A tryptophan on a short helix, next to a strand that offered backbone hydrogen bonds, was the most distinctive residue of the site. The target was a beta family protein from Enterobacteriaceae, possibly a single domain of it, and the binder was a 66-residue minibinder.

Target sequence: MSQHQYYPQLKWKPAEYESLMLLDQTTLSGFTPIITIPDIDWDYENECYKKSLSSYLSDFGINLAASWKANRPVLLDVKYLDKHGSSRHHPLDMCIQDARVNGKEIIPVVSPAYSTNYIHAVQRNLINGLAISITPQTWHQFTSLVNHLNIHPK

Starting binder: DEELFIIIPKGGNEIYLLFPPGFSEEFRNKLIKLVLEILADDDGDLDDYEIKYTDNFVYIYRRKKK

Structure prediction before any mutation:
Amino acid sequence: MSQHQYYPQLKWKPAEYESLMLLDQTTLSGFTPIITIPDIDWDYENECYKKSLSSYLSDFGINLAASWKANRPVLLDVKYLDKHGSSRHHPLDMCIQDARVNGKEIIPVVSPAYSTNYIHAVQRNLINGLAISITPQTWHQFTSLVNHLNIHPK
Amino acid sequence: DEELFIIIPKGGNEIYLLFPPGFSEEFRNKLIKLVLEILADDDGDLDDYEIKYTDNFVYIYRRKKK
């Protein structure tokens, strides 16, 4: 009987990622989280986001290392932060670099509907592999995404 | 909207397809075919791969060879 990995989806909020610290090694061996980082909160009184992108992400790597005790990579989706980044300073690059400084590895999540900046950030960060998110509405774009990412085997 | 995931860890020997409940078998088979074309592009030898099915999970891996 073979054991396979489960990939539960997890929002990157303290209540959810701190719960990972409570899991025993048997439970940790059985799954890998798909982490989605929520958008930065909007300040309605001042009509701006409550934090800069860099401030919002400053503790990501430390908190990942404190909460995810397994050695295998987690999957990470930063789709809600894409609008705060640029082609040179993308939130995906920031998270992956910060995780690595703290001894943790990431597999990026991408979808056909994501921006060119996001897809280029994924292309720069394929060292641990790739995860593609699709829906019935985006399935027809799968081939175009594969071609854009240039992930054809040799 | 129910998301599915195609997970390709480094090394290229394993691919995981995660399907939401009630996912159509026809679409699943089309996706598996497309994924295998990506893996076997160098010579098209699909016999190098093994497929294991569960309820919501398809595991594709490359058989060891010389």

All structures and outcomes described here were predicted by computation, and none was checked by experiment.

Initially, the binder's first strand paired with the target's strand: binder Leu4, Ile6 and Ile8 formed backbone hydrogen bonds with target Ile134, Ile132 and Leu130, respectively. The binder's helix laid hydrophobic side chains against target Trp139, Phe142 and Val146. Each variant was compared with the parent sequence, meaning the best design up to that point, and all edits were to the binder.

Following Phe5→Leu and Leu18→Trp, the complex was predicted to be less stable, and the edits were dropped. On the first strand, Leu5 kept target Ile34 and Ser133 and reached Tyr7, but lost Gln9 and Val109. On the second, Trp18 met only target Tyr7, as leucine had. The smaller residue at position 5 may have filled its site less well, although neither edit was tested alone.

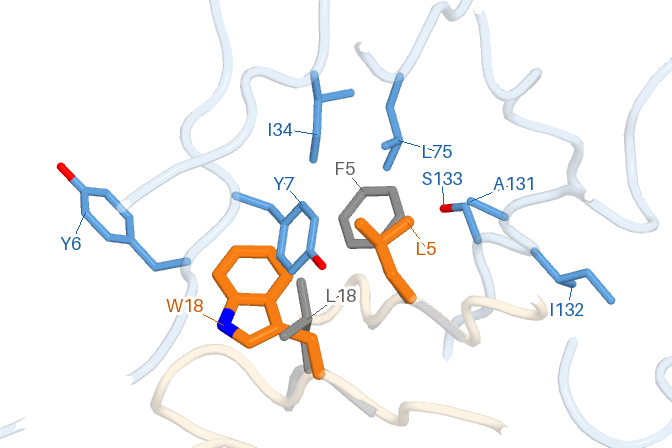
Phe5→Leu and Leu18→Trp near target Tyr7, Ile34 and Ser133, with old side chains in gray, new ones in orange and target residues in blue. These views use one predicted model apiece and draw its polar contacts as dashes; the text goes by what most predictions agree on, which may be fewer bonds.

Engineered into the parent sequence, Leu31→Phe preserved predicted binding and was not adopted. This helix residue exchanged target Ile134 for Trp139 and Phe142, apparently trading one hydrophobic contact surface for another of similar value.

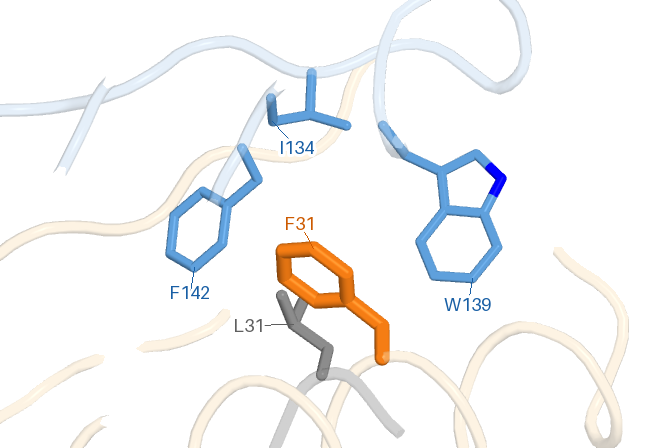
Leu31→Phe with target Ile134, Trp139 and Phe142.

The Asn13→Asp variant was modelled to bind about as well as the parent sequence, which remained in place. Neither loop residue made a lasting contact, so the added charge probably had little to interact with.

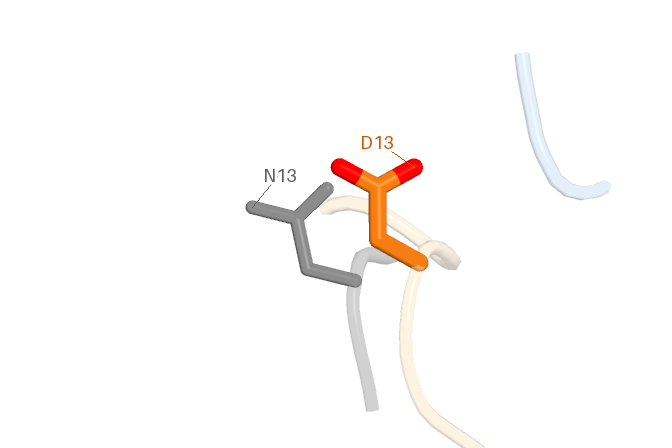
Asn13→Asp, with no target residue near enough to be drawn.

Glu2→Pro left the binder, by prediction, equally potent, and was set aside. Both residues only grazed target Ile134, Thr135 and Pro136, suggesting that neither charge nor backbone flexibility mattered much in this terminal loop.

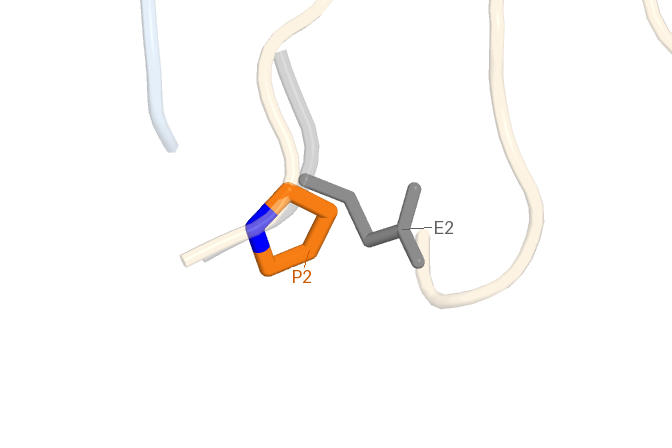
Glu2→Pro, with no target residue within drawing range.

With Lys10→Ala and Ile38→Val, the computed association improved, and this variant became the parent sequence. In its loop, Ala10 lost target Ile127 but kept the backbone hydrogen bond to Asn128, which needs no long side chain. Val38 retained target Phe142 and Val146, added Thr143 and formed a backbone hydrogen bond to His152. Binder Leu39 also came against target Phe142 and Val146. The smaller valine may have let the helices settle together, but its contribution was not isolated.

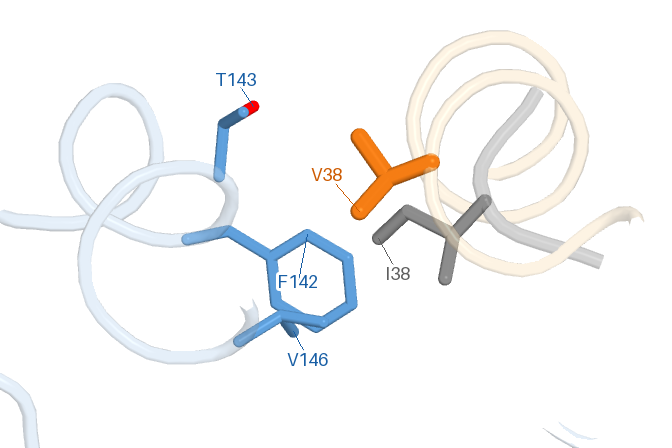
Ile38→Val with target Phe142, Thr143 and Val146, the earlier binder superimposed on the new pose.

The variant with Leu18→Tyr and Arg62→Val was expected to be just as able to bind, and was not kept. Tyr18 added target Tyr6 to the existing Tyr7 contact, while position 62, on the fourth strand, stayed clear of the target. Binder Ile6 and Leu31 lost target Ile134, perhaps offsetting the gain.

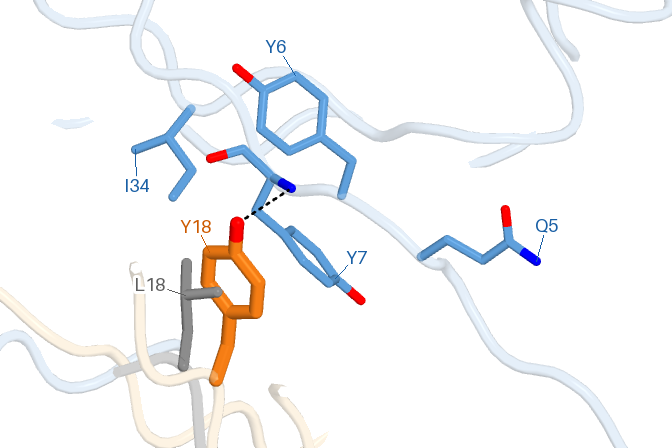
Leu18→Tyr with target Gln5, Tyr6, Tyr7 and Ile34.

Following Asp41→Tyr and Arg62→Gln, the modelled complex was equally stable, so the parent sequence stood. The loop tyrosine rested against target Pro153 and Lys154, which aspartate had only brushed, and Gln62 came just within reach of Lys154. Hydrogen bonds to target His152 and Gln3 disappeared, however, and the extra peripheral contact brought no net benefit.

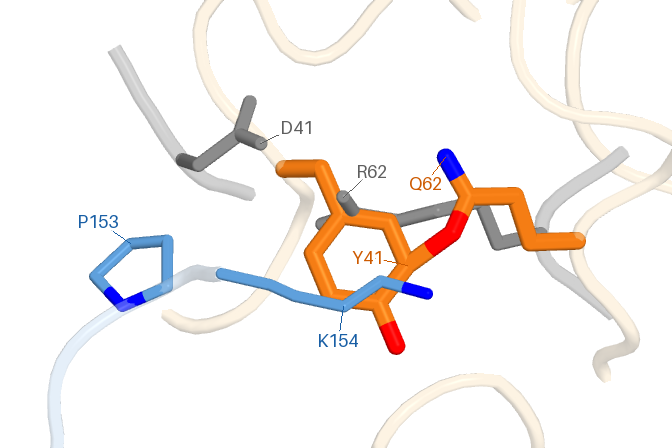
Asp41→Tyr and Arg62→Gln with target Pro153 and Lys154.

Introduced together into the helix, Phe27→Asp, Leu31→Lys, Val35→Ala and Leu39→Tyr loosened predicted binding and were discarded. Asp27 lost target Trp139, Lys31 shifted from target Ile134 to Trp139, and Ala35 still touched Phe142. Tyr39 left target Phe142 and Val146 for Ile151, His152 and Pro153. Adding charges while thinning a hydrophobic face plausibly cost more than the new contacts returned.

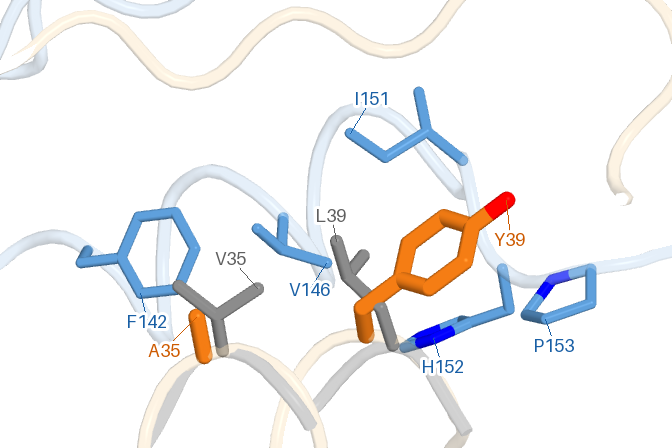
Leu39→Tyr and Val35→Ala with target Phe142, Val146, Ile151, His152 and Pro153.

The variant combining Asp1→Pro, Ala10→Leu, Lys30→Arg and Asn56→Arg was computed to bind worse and was also dropped. Leu10 regained target Ile127, and Arg30, on the helix, lay more fully against target Trp139. Pro1 still skimmed target Gln137, and Arg56 made no steady contact. Binder Thr54 and Tyr59 lost interactions with target His4 and Gln3, but the contacts did not clearly explain the decline.

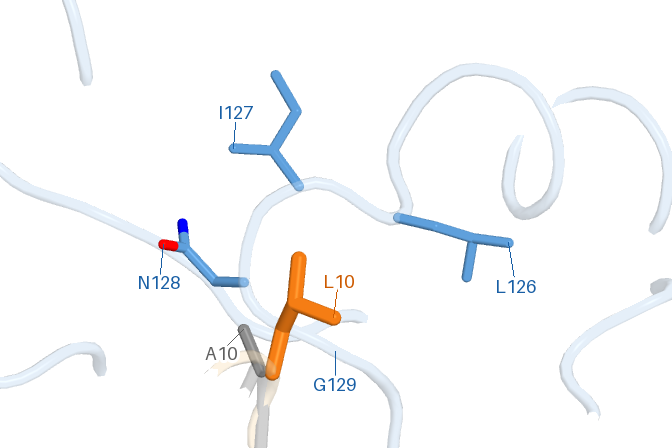
Ala10→Leu with target Leu126, Ile127, Asn128 and Gly129.

Ile6→Leu, Tyr16→Phe, Phe27→Tyr and Leu39→Asp rendered the binder less potent in the prediction, leaving the parent sequence unchanged. Leu6 kept its strand pairing and target Phe142 but exchanged side-chain contact with Ile134 for Ile132. Phe16 lost a faint contact with target Gln3, and Tyr27 stayed on Trp139. Asp39 gave up target Phe142 and Val146, a nonpolar surface ill suited to a carboxylate, making it a plausible but unproven cause.

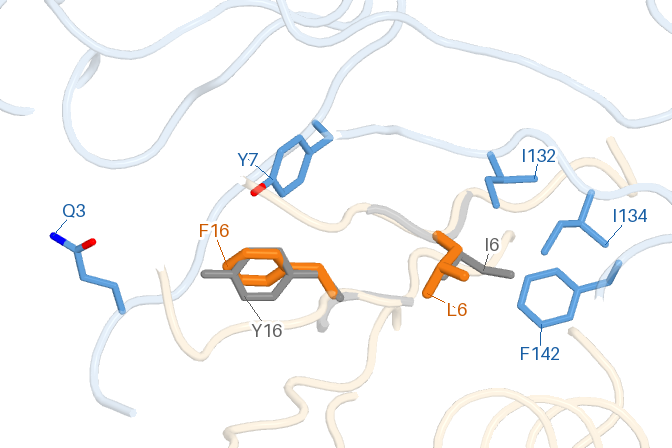
Ile6→Leu and Tyr16→Phe with target Gln3, Tyr7, Ile132, Ile134 and Phe142.

With Arg62→Trp, the predicted association held, and arginine was retained. The indole reached target Pro153 where arginine had made no stable contact, but covering this edge of the site seemed to add little.

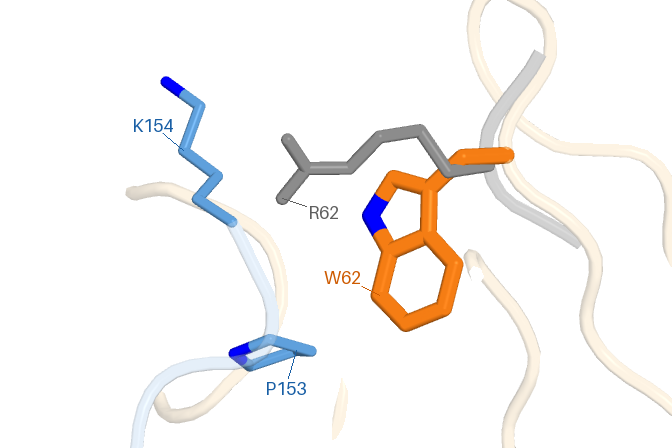
Arg62→Trp with target Pro153 and Lys154.

A variant carrying Leu4→Tyr, Phe5→Met, Phe27→Leu and Leu31→Lys was expected to bind about equally well, and was not pursued. Tyr4 maintained the strand pairing with target Ile134. Met5 kept target Ile34 and exchanged Gln9 and Ser133 for Val109 and Ala131, consistent with a flexible nonpolar chain fitting this site. Positions 27 and 31 lost their contacts, while binder Val35 reached target Trp139. Those two helix positions therefore appeared dispensable, at least in this combination.

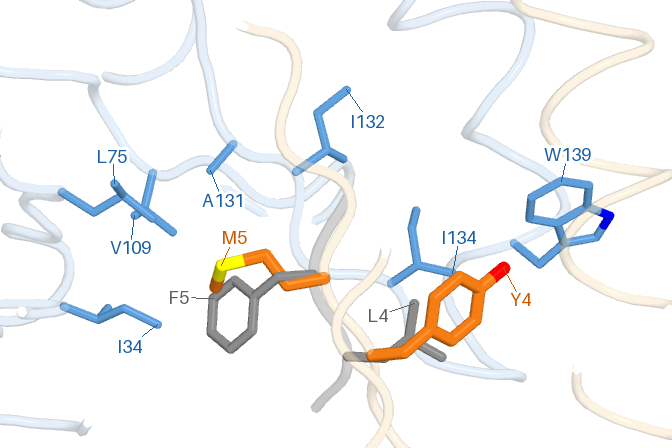
Phe5→Met and Leu4→Tyr with target residues including Ile34, Val109, Ala131 and Ile134.

Following Glu2→Lys, the computed stability of the complex was about the same, and the edit was not kept. Lysine skirted target Ile134, Thr135 and Pro136 as glutamate had, so even charge reversal seemed unimportant here.

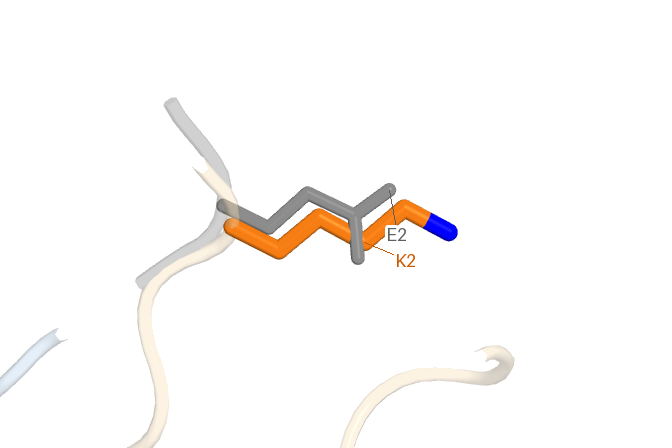
Glu2→Lys, with no target residue close enough to appear.

Placed in the parent sequence, Tyr61→Arg tightened predicted binding and was carried forward. On the fourth strand, tyrosine had touched and hydrogen-bonded to target Gln3, whereas arginine had no consistent partner. Binder Phe5 regained target Val109, but that had also happened in variants that did not improve. The contacts left this gain unexplained.

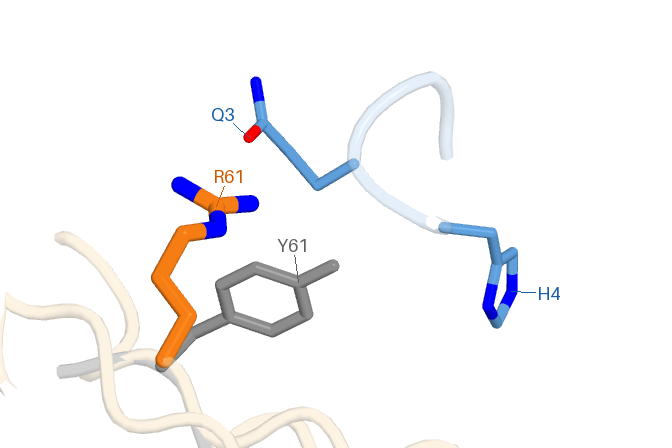
Tyr61→Arg with target Gln3 and His4.

The variant with Glu3→Asp, Phe5→Met, Ile6→Val and Ile8→Asp was predicted to bind far worse and was rejected. It could not be placed reliably on the target, so its contacts were unknown. Previously, Glu3 had hydrogen-bonded to target Ser133, Ile6 had lain against Ile134 and Phe142, and Ile8 against Leu130. Met5 had been tolerated in another combination. Asp8 was a likelier suspect, because aspartate favors strands poorly and would bring charge beside a leucine.

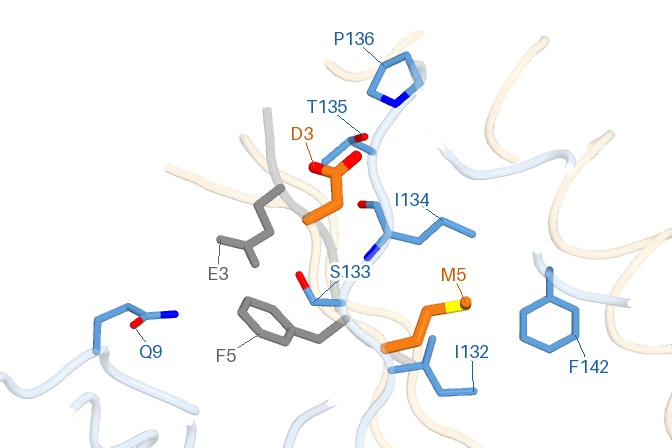
Phe5→Met and Glu3→Asp with target residues including Gln9, Ser133, Ile134 and Thr135.

Leu4→Arg, Phe5→Gly, Leu31→His and Val38→Ala rendered the binder far less potent by computation, and none was retained. Again no trustworthy pose emerged. In the parent sequence, Leu4 and Leu31 had covered target Ile134, Phe5 had spanned Ile34 and Val109, and Val38 had met Phe142 and Val146. The edits probably stripped hydrophobic surface from strand and helix at once, and glycine may also have destabilized the strand.

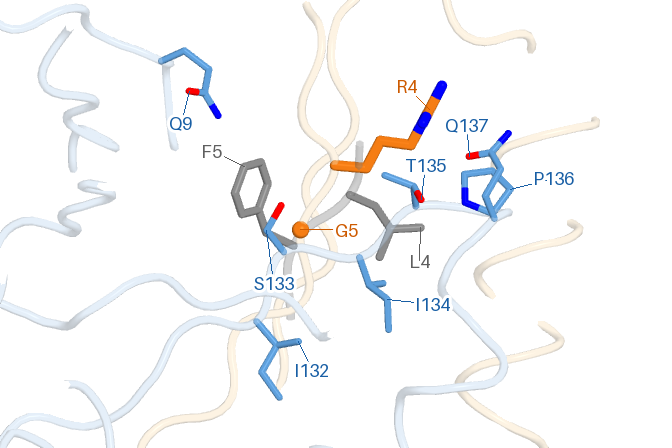
Phe5→Gly and Leu4→Arg with target residues including Gln9, Ser133 and Ile134.

With Pro9→Ala and Leu18→Gln, the modelled association held steady, and the parent sequence was kept. Ala9, like proline, lightly touched target Asn128 and Gly129. Gln18 stayed against target Tyr7 and hydrogen-bonded to its backbone, suggesting that a polar residue could serve here if it found a partner.

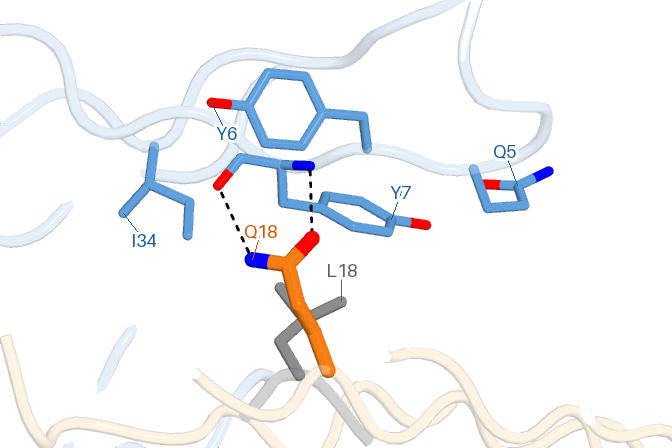
Leu18→Gln with target Gln5, Tyr6, Tyr7 and Ile34.

The variant bearing Glu2→Asn, Phe5→Tyr, Asn13→Asp and Ala40→Trp was predicted to be better able to bind, and became the parent sequence. Tyr5 kept target Ile34, Val109 and Ser133 and added a hydrogen bond to Gln9, as its hydroxyl would allow. Trp40, on the helix, lay against target Pro153, which alanine had scarcely reached. Binder Glu3 left target Ser133 and the like-charged Asp77 for a salt bridge with Lys79, while binder Thr54 hydrogen-bonded to target Gln5. Asn2 and Asp13 gained no contacts, so Tyr5 and Trp40 were the likelier contributors, though neither was tested alone.

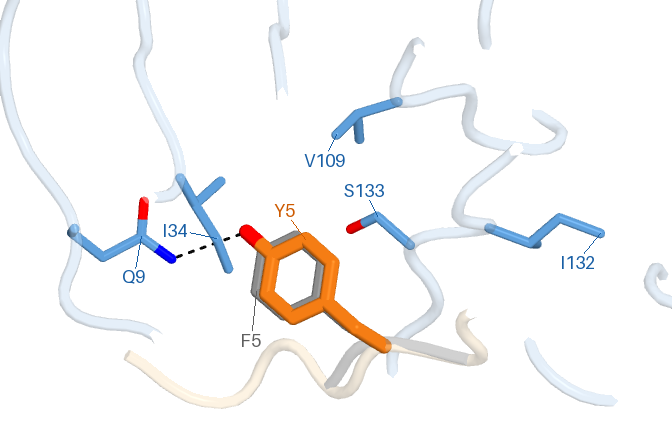
Phe5→Tyr with target Gln9, Ile34, Val109, Ile132 and Ser133.

This design was the best overall, with a confidently modelled interface and far better predicted binding than the start. It carried Glu2→Asn, Phe5→Tyr, Lys10→Ala, Asn13→Asp, Ile38→Val, Ala40→Trp and Tyr61→Arg.

Final binder: DNELYIIIPAGGDEIYLLFPPGFSEEFRNKLIKLVLEVLWDDDGDLDDYEIKYTDNFVYIRRRKKK

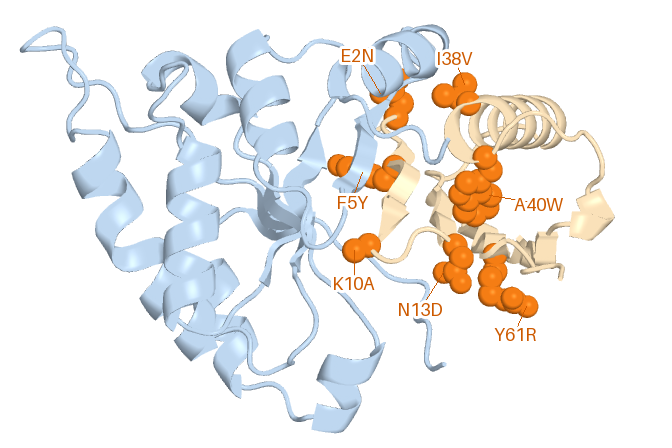
The final complex, with the target in pale blue, the binder in pale orange and side chains that differ from the start as orange spheres.

For this target, the predictions favored a paired strand backed by a hydrophobic helix. Binder positions 4, 6 and 8 supplied backbone hydrogen bonds to target Ile134, Ile132 and Leu130 and suited substantial nonpolar side chains, while alanine sufficed at position 10. Position 5 suited a large side chain over target Ile34 and Val109, with tyrosine also able to hydrogen-bond to Gln9. Binder Ile7 covered target Tyr7 and Leu75, and binder Glu3 complemented target Lys79. On the helix, the preferred arrangement set Leu34, Val35, Val38 and Leu39 around target Phe142, between Trp139 and Val146, with Trp40 against Pro153. Arginine was preferred to tyrosine at position 61, for unclear reasons.

Binder positions 2, 13, 18, 31 and 62 tolerated substitution, and extra peripheral contact did not by itself improve predicted binding. The predictions disfavored combinations that placed charge or glycine in the pairing strand, or displaced Leu39 from the hydrophobic face of the target's helix.